# Single edits to a nanobody directed at papillomavirus E6

The target was the papillomavirus protein E6, with the sequence: MEFISPIIVGNYDFLGIVFQPAPVTIKDMFCKALSLFSMAGVSPTSVDEYCKTFDVSFFNVKIPCLFCNFDLSLVDLAGFVNKGLSLVWRGNKCFACCIKCLKLSAKFERENFMRCTVSGEALEYLLKEPLSQIIIRCLYCYKRLDFIEKIDCCYAELPFCLIRCHWRNCCRLCRFENERSRT

The starting binder was a nanobody, with the sequence: QVQLQESGGGLVQAGDSLRLSCTTSGSISGISDMGWFRQAPGEEREFGASISRSDRTKYADSVKGRFTISRDNAKNTVYLQMNSLKAEDTAVYYCAALTSGTYGRNTPSLYWGQGTQVTVSS

This is the structural model for those sequences.
Amino acid sequence: MEFISPIIVGNYDFLGIVFQPAPVTIKDMFCKALSLFSMAGVSPTSVDEYCKTFDVSFFNVKIPCLFCNFDLSLVDLAGFVNKGLSLVWRGNKCFACCIKCLKLSAKFERENFMRCTVSGEALEYLLKEPLSQIIIRCLYCYKRLDFIEKIDCCYAELPFCLIRCHWRNCCRLCRFENERSRT
Amino acid sequence: QVQLQESGGGLVQAGDSLRLSCTTSGSISGISDMGWFRQAPGEEREFGASISRSDRTKYADSVKGRFTISRDNAKNTVYLQMNSLKAEDTAVYYCAALTSGTYGRNTPSLYWGQGTQVTVSS
């Protein structure tokens, strides 16, 4: 079992980041039409869409982890959904990621691809966006932070970290776990 | 944090009907899916029926057409209507609730009721 690869982390769609450049040519319109055909349910990207497409109960979903190939437990699958992550397709095979492998991938990224840190005020200035609109994921588990989590990070003076191309901080649960470890 | 209370089990004859109820309480706003499982003596707990937040229902092949799951949101109750009961339906029936960890929740969790015995005599 191949445990963690930098190619797998940060470039996979399970982080829920979809970048679509604006169309500029007739070919771009054709690519847009192909994209709509793909969106017509051939490859669902959320677990809810998966359940609808394949007519299965959430309680019966069998989706393997991309890294360890074991089927996710029900709790890990619900956690994947809660973190705002997207399913990854390799051919006709569908993958998610269990919490153990998510945390190991996040650790690998922190240790190898940290670029800089900034305050929340500086981040808003740099990106020209209010914090409520900036996608921030957890340093430790990739959960997409809600607005209150972002504000909590600012209040606690936790810096926002640029890892590869994405901004990270600490979600509510991981912050609690980290604070217990320090005390 | 979520409490599940089953009721409605009992002893019945083959061909009879029963209606099971599962009432939820506590931190119920995070519940995304609910379902019924059953466990016969010496067997593993098996899926019976489920209902999603959007009222999509799903059934195991062995109960499809005979069992119906439904929800009353005003009473925070999920029902399992069991018709045309067979001896093979004899089991302890468990209610399950899956919570999402959305907005202020720590982690997703799976909660089980205590179970209610259903016995179908021939």

The site on E6 comprised a loop, running through D55, V56, S57, F58, F59 and N60, and the helical residues L74, V75, A78, V81 and N82. It thus combined polar groups with aromatic and aliphatic surface. All structures and changes in binding described here were computed, and none was measured. Residues are numbered sequentially along each chain, without an antibody numbering scheme.

## 1. S50G

The first edit removed the side chain of S50, in CDR2 of the binder. The starting design could not be placed reliably on E6, so the serine had no assignable contacts. For the binder carrying S50G, predicted association was disfavored relative to the start. Its placement was also uncertain, leaving no structural explanation.

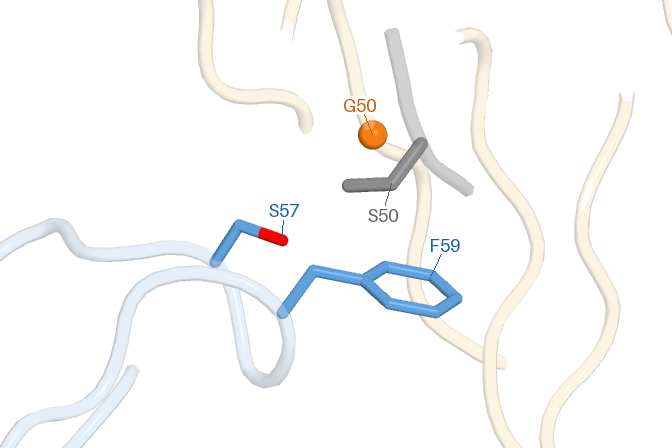
The S50G edit near target S57 and F59, with the old side chain in gray, the new one in orange and target residues in blue. Each close-up shows one of several predicted models, with close polar atoms joined by dashes; some don't hold up in repeat predictions, and the text doesn't count them.

## 2. G35L

The starting design next received a leucine in place of CDR1 residue G35, whose contacts were likewise unknown. In the G35L variant, modelled recognition of the target was poorer. No dependable binding geometry emerged, and the glycine was retained.

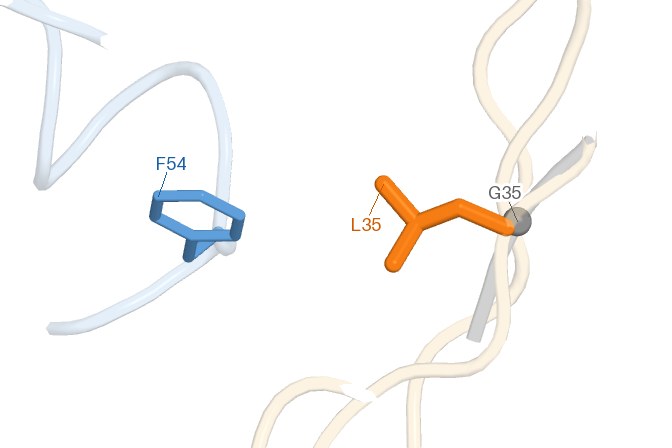
The G35L edit near target F54, with the previous binder superposed on the variant's pose.

## 3. D33N

This step replaced D33 in CDR1, which had no established partner, with its neutral amide counterpart. Once D33N was introduced, the nanobody became a weaker predicted binder than the start. The complex remained ill defined, so the loss could not be traced to an interaction.

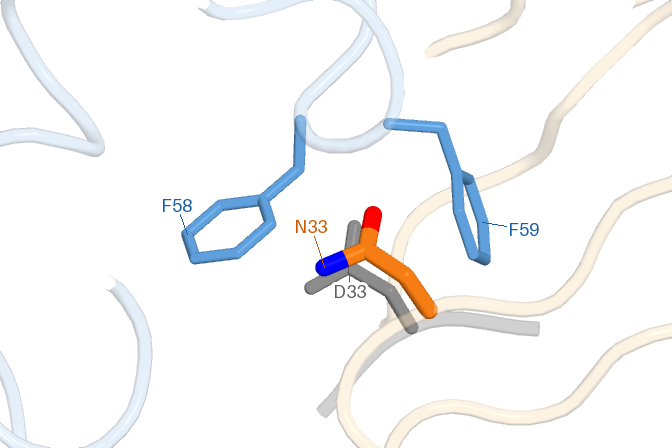
The D33N edit near target F58 and F59.

## 4. K58Y

The binder's K58, a CDR2 lysine with no assignable contacts, was exchanged for tyrosine. With K58Y, computed association was strongly favored over the starting design. The nanobody now adopted a well-defined position, with Y58 lying against target D55, V56 and S57. A broad, rigid ring probably gave this loop a better resting surface than a flexible, charged chain. K58Y was carried forward in the best design so far.

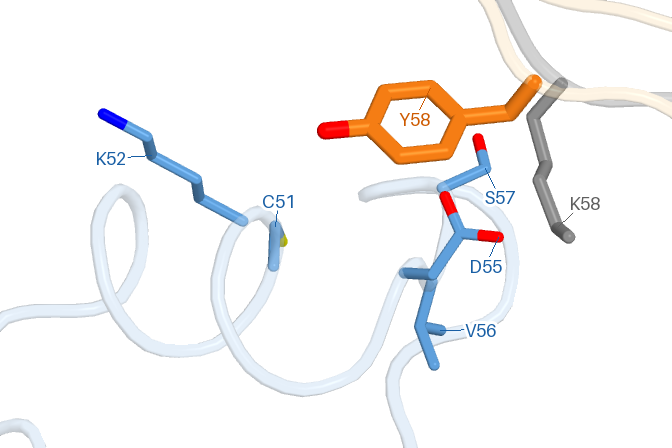
The K58Y edit with target C51, K52, D55, V56 and S57.

## 5. Y58M

Methionine was then substituted for the binder's Y58, which rested on target D55, V56 and S57. Predicted recognition was poorer in this variant than in the best design so far. M58 reached the same residues, suggesting that contact alone was insufficient and that the flat shape or hydroxyl of tyrosine mattered.

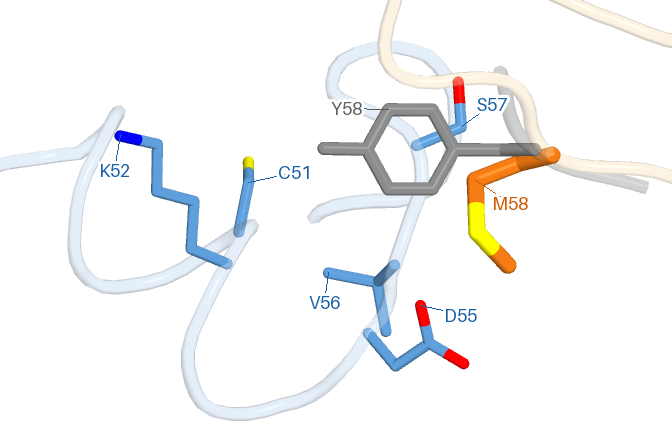
The Y58M edit with target C51, K52, D55, V56 and S57.

## 6. G35R

In the best design so far, the binder's G35 only grazed target F59. Once G35R was introduced, the nanobody was predicted to be a much weaker binder, and it could no longer be placed reliably. The long, charged side chain probably crowded the space that glycine left for the F59 ring.

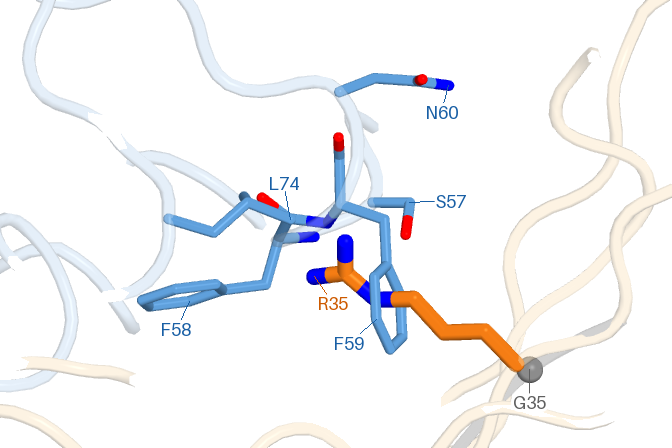
The G35R variant superposed on the earlier design's pose, with target S57, F58, F59, N60 and L74.

## 7. Y103G

This edit removed the ring of Y103 in CDR3, which lay against target D146, outside the main site. For the binder carrying Y103G, modelled association was on par with the best design so far. G103 made no persistent contact with E6, implying that the original contact had contributed little. The edit was not adopted.

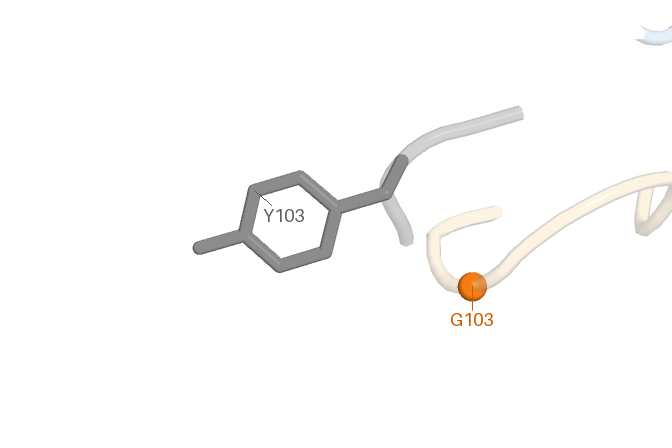
The Y103G edit, with the previous binder superposed on the variant's pose and no target residue close enough to draw.

## 8. A96L

The binder's A96, a CDR3 residue touching target F59, was enlarged to leucine. In the A96L variant, predicted recognition was essentially unchanged. L96 also met F59, but the binder's framework residue F47 lost its contact with that ring. One hydrophobic contact may simply have been traded for another, and alanine was kept.

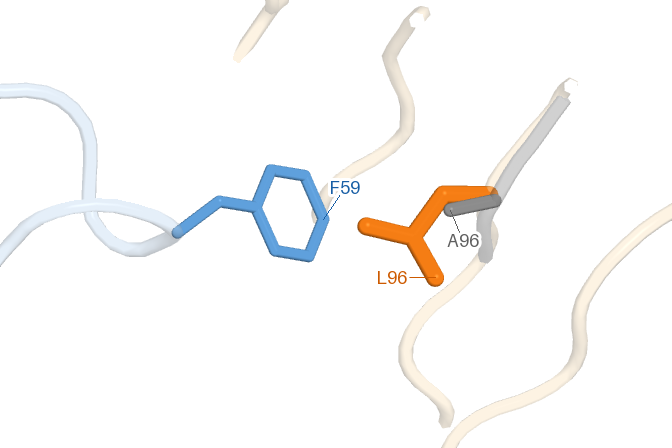
The A96L edit beside target F59.

## 9. G35Q

Glutamine was next placed at the binder's G35, at the edge of target F59. With G35Q, computed binding became much weaker than in the best design so far, and the complex lost its defined geometry. Because glutamine is neutral, the similar result with arginine was probably not due to charge alone. Bulk was the likelier common cause.

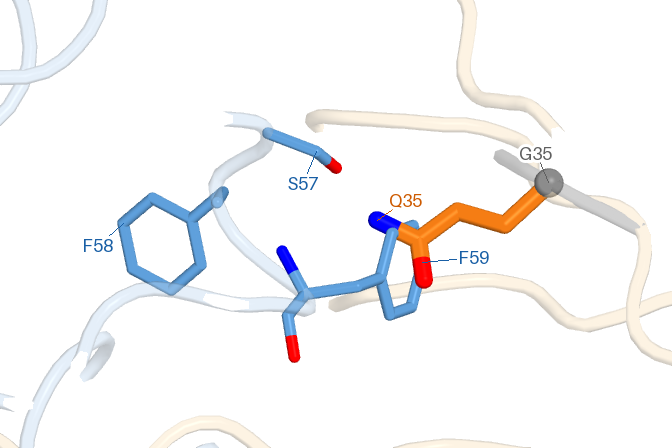
The G35Q variant superposed on the earlier design's pose, with target S57, F58 and F59.

## 10. Y58N

This step exchanged the binder's Y58, lying along target D55, V56 and S57, for the smaller, polar asparagine. Predicted association was disfavored relative to the best design so far.

N58 nevertheless formed hydrogen bonds to target D55, including its backbone, and still touched V56 and S57. The binder's R56 gained a contact with target C51 and a hydrogen bond to the V56 backbone, while its L110 reached target L74. These additions apparently did not compensate for the ring, perhaps because exposed hydrogen bonds largely replace bonds already made to water.

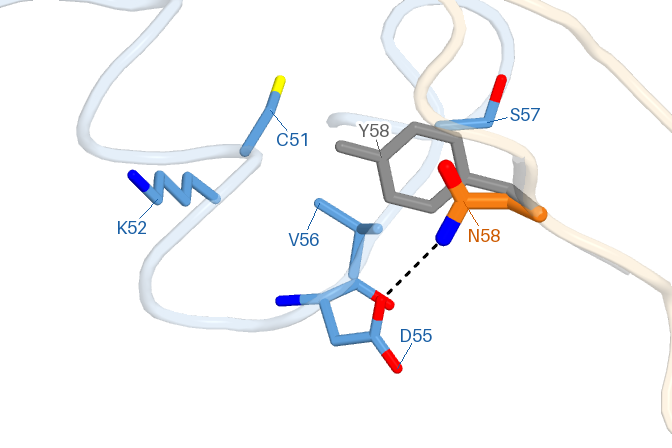
The Y58N edit with target C51, K52, D55, V56 and S57.

## 11. Y103S

The binder's Y103, in contact with target D146, was changed to serine. In the Y103S variant, modelled recognition was intact, at about the level of the best design so far. S103 only brushed target R172. Together with the glycine variant, this suggested a peripheral position whose ring was dispensable. With no gain from the edit, tyrosine remained.

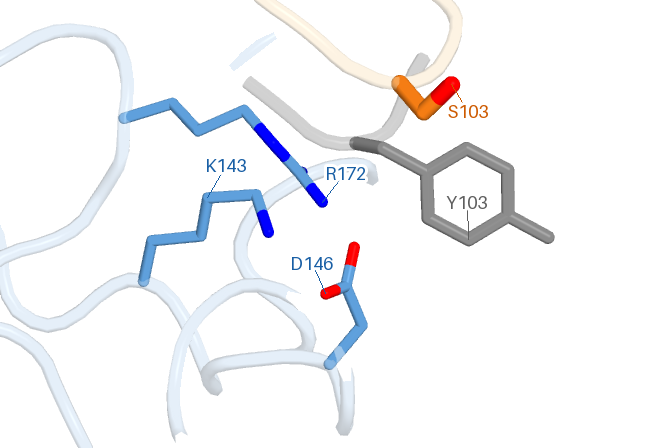
The Y103S edit with target K143, D146 and R172.

## 12. G35L

Leucine was tried again at the binder's G35, now in the K58Y background, where the glycine lightly touched target F59. Once G35L was introduced, the nanobody became a much weaker predicted binder. It docked differently, and L35 had no lasting contact with E6. Even a hydrophobic side chain was therefore poorly tolerated, consistent with a shortage of room.

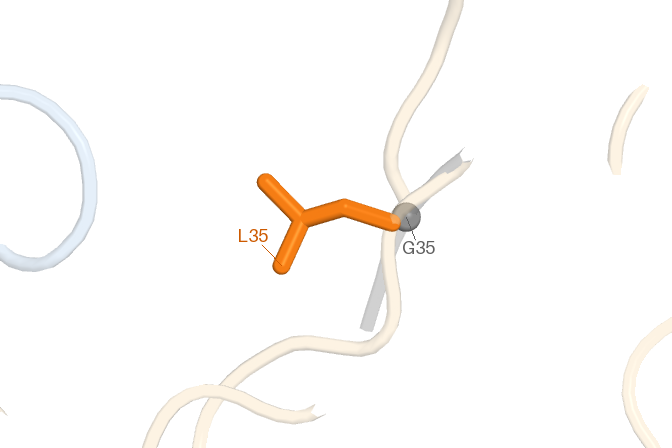
The G35L edit, with the previous binder superposed on the variant's pose and no target residue within drawing range.

## 13. Y58E

Glutamate replaced the binder's Y58 over target D55, V56 and S57. For the binder carrying Y58E, computed association was strongly disfavored relative to the best design so far, and no reliable placement was found. The edit removed the ring and put a negative charge near target D55. Repulsion may explain why it fared worse than the neutral replacements.

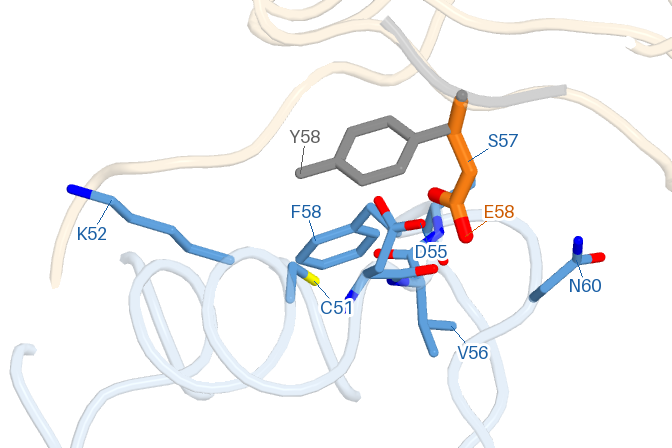
The Y58E variant superposed on the earlier design's pose, with target C51, K52, D55, V56, S57, F58 and N60.

## 14. M34T

The binder's M34, a CDR1 residue in marginal contact with target F59, was changed to threonine. Predicted recognition was better in the M34T variant than in the best design so far. T34 touched F59 just as lightly, but the neighboring binder residue D33 gained a contact with target F58. The benefit may therefore have been indirect, through a small adjustment of CDR1. M34T was carried forward alongside K58Y.

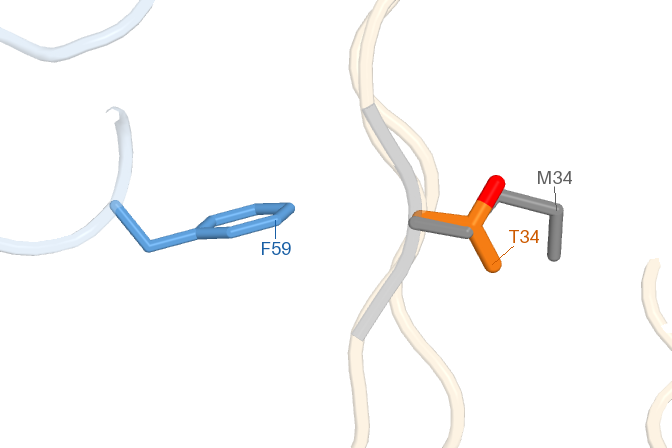
The M34T edit beside target F59.

## 15. P108L

Leucine was substituted for P108 in CDR3, which lay against target V75, A78 and G79. Once P108L was introduced, the nanobody was predicted to bind more tightly than the best design so far, and the edit was kept.

L108 contacted target F58, A78 and V81, and its backbone formed a hydrogen bond to N82. Leucine has a longer hydrophobic reach than proline and restores a backbone NH, either of which could have helped. The binder also shifted: its F37 and L110 reached target L74, and its Y58 formed a hydrogen bond to target D55. Contacts were lost between binder D33 and target F58, binder F47 and target S57, and binder R56 and target K52. The gain may thus have reflected this resettling as well as the leucine's own contacts.

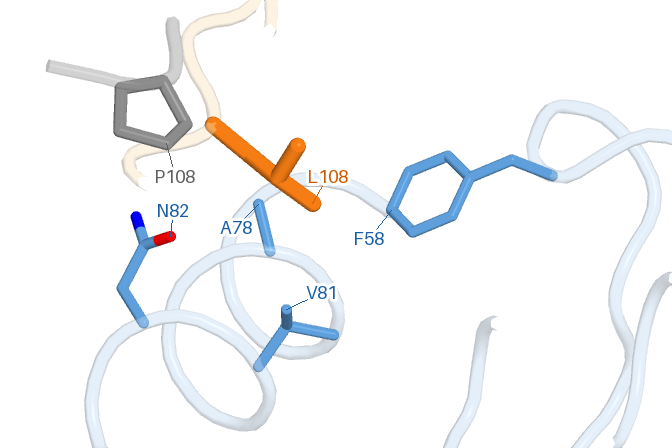
The P108L edit with target F58, A78, V81 and N82, the previous binder being superposed on the variant's pose.

## The resulting design and the preferences of the site

The best design overall was M34T+K58Y+P108L, which had a confidently modelled interface and far better predicted binding than the start. Its sequence was: QVQLQESGGGLVQAGDSLRLSCTTSGSISGISDTGWFRQAPGEEREFGASISRSDRTYYADSVKGRFTISRDNAKNTVYLQMNSLKAEDTAVYYCAALTSGTYGRNTLSLYWGQGTQVTVSS

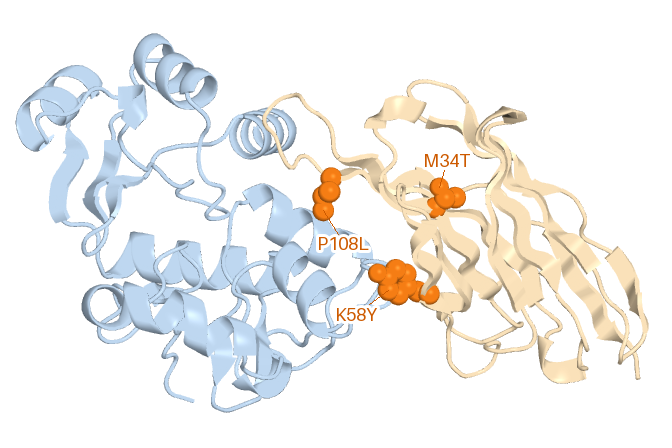
The final complex, with the target in pale blue, the binder in pale orange and side chains differing from the start as orange spheres.

In this model, target F59 was surrounded by binder residues D33, F37, F47, S50, A96 and L98, with L98 also reaching target F58. On the helical side, binder F37, L110 and W112 covered target L74. Polar support came from the binder's S50, hydrogen-bonded to target S57, and its R56, which formed a salt bridge with target D55. Most of these binder positions were never varied, so their importance was inferred from the structure.

The predictions favored a binder that enclosed F59 with largely hydrophobic side chains while leaving room for its ring. This meant glycine at binder position 35, avoiding leucine, glutamine and arginine, with no advantage in enlarging A96. Position 58 was best served by tyrosine across target D55, V56 and S57; flexible or small polar replacements were disfavored, and an acidic one especially so. Leucine was preferred to proline at position 108, between target F58 and the helical residues, and threonine to methionine at position 34. The predictions also favored keeping the binder's S50 and D33, although edits there were tested only before the complex was well defined, and they were largely indifferent to the ring at position 103.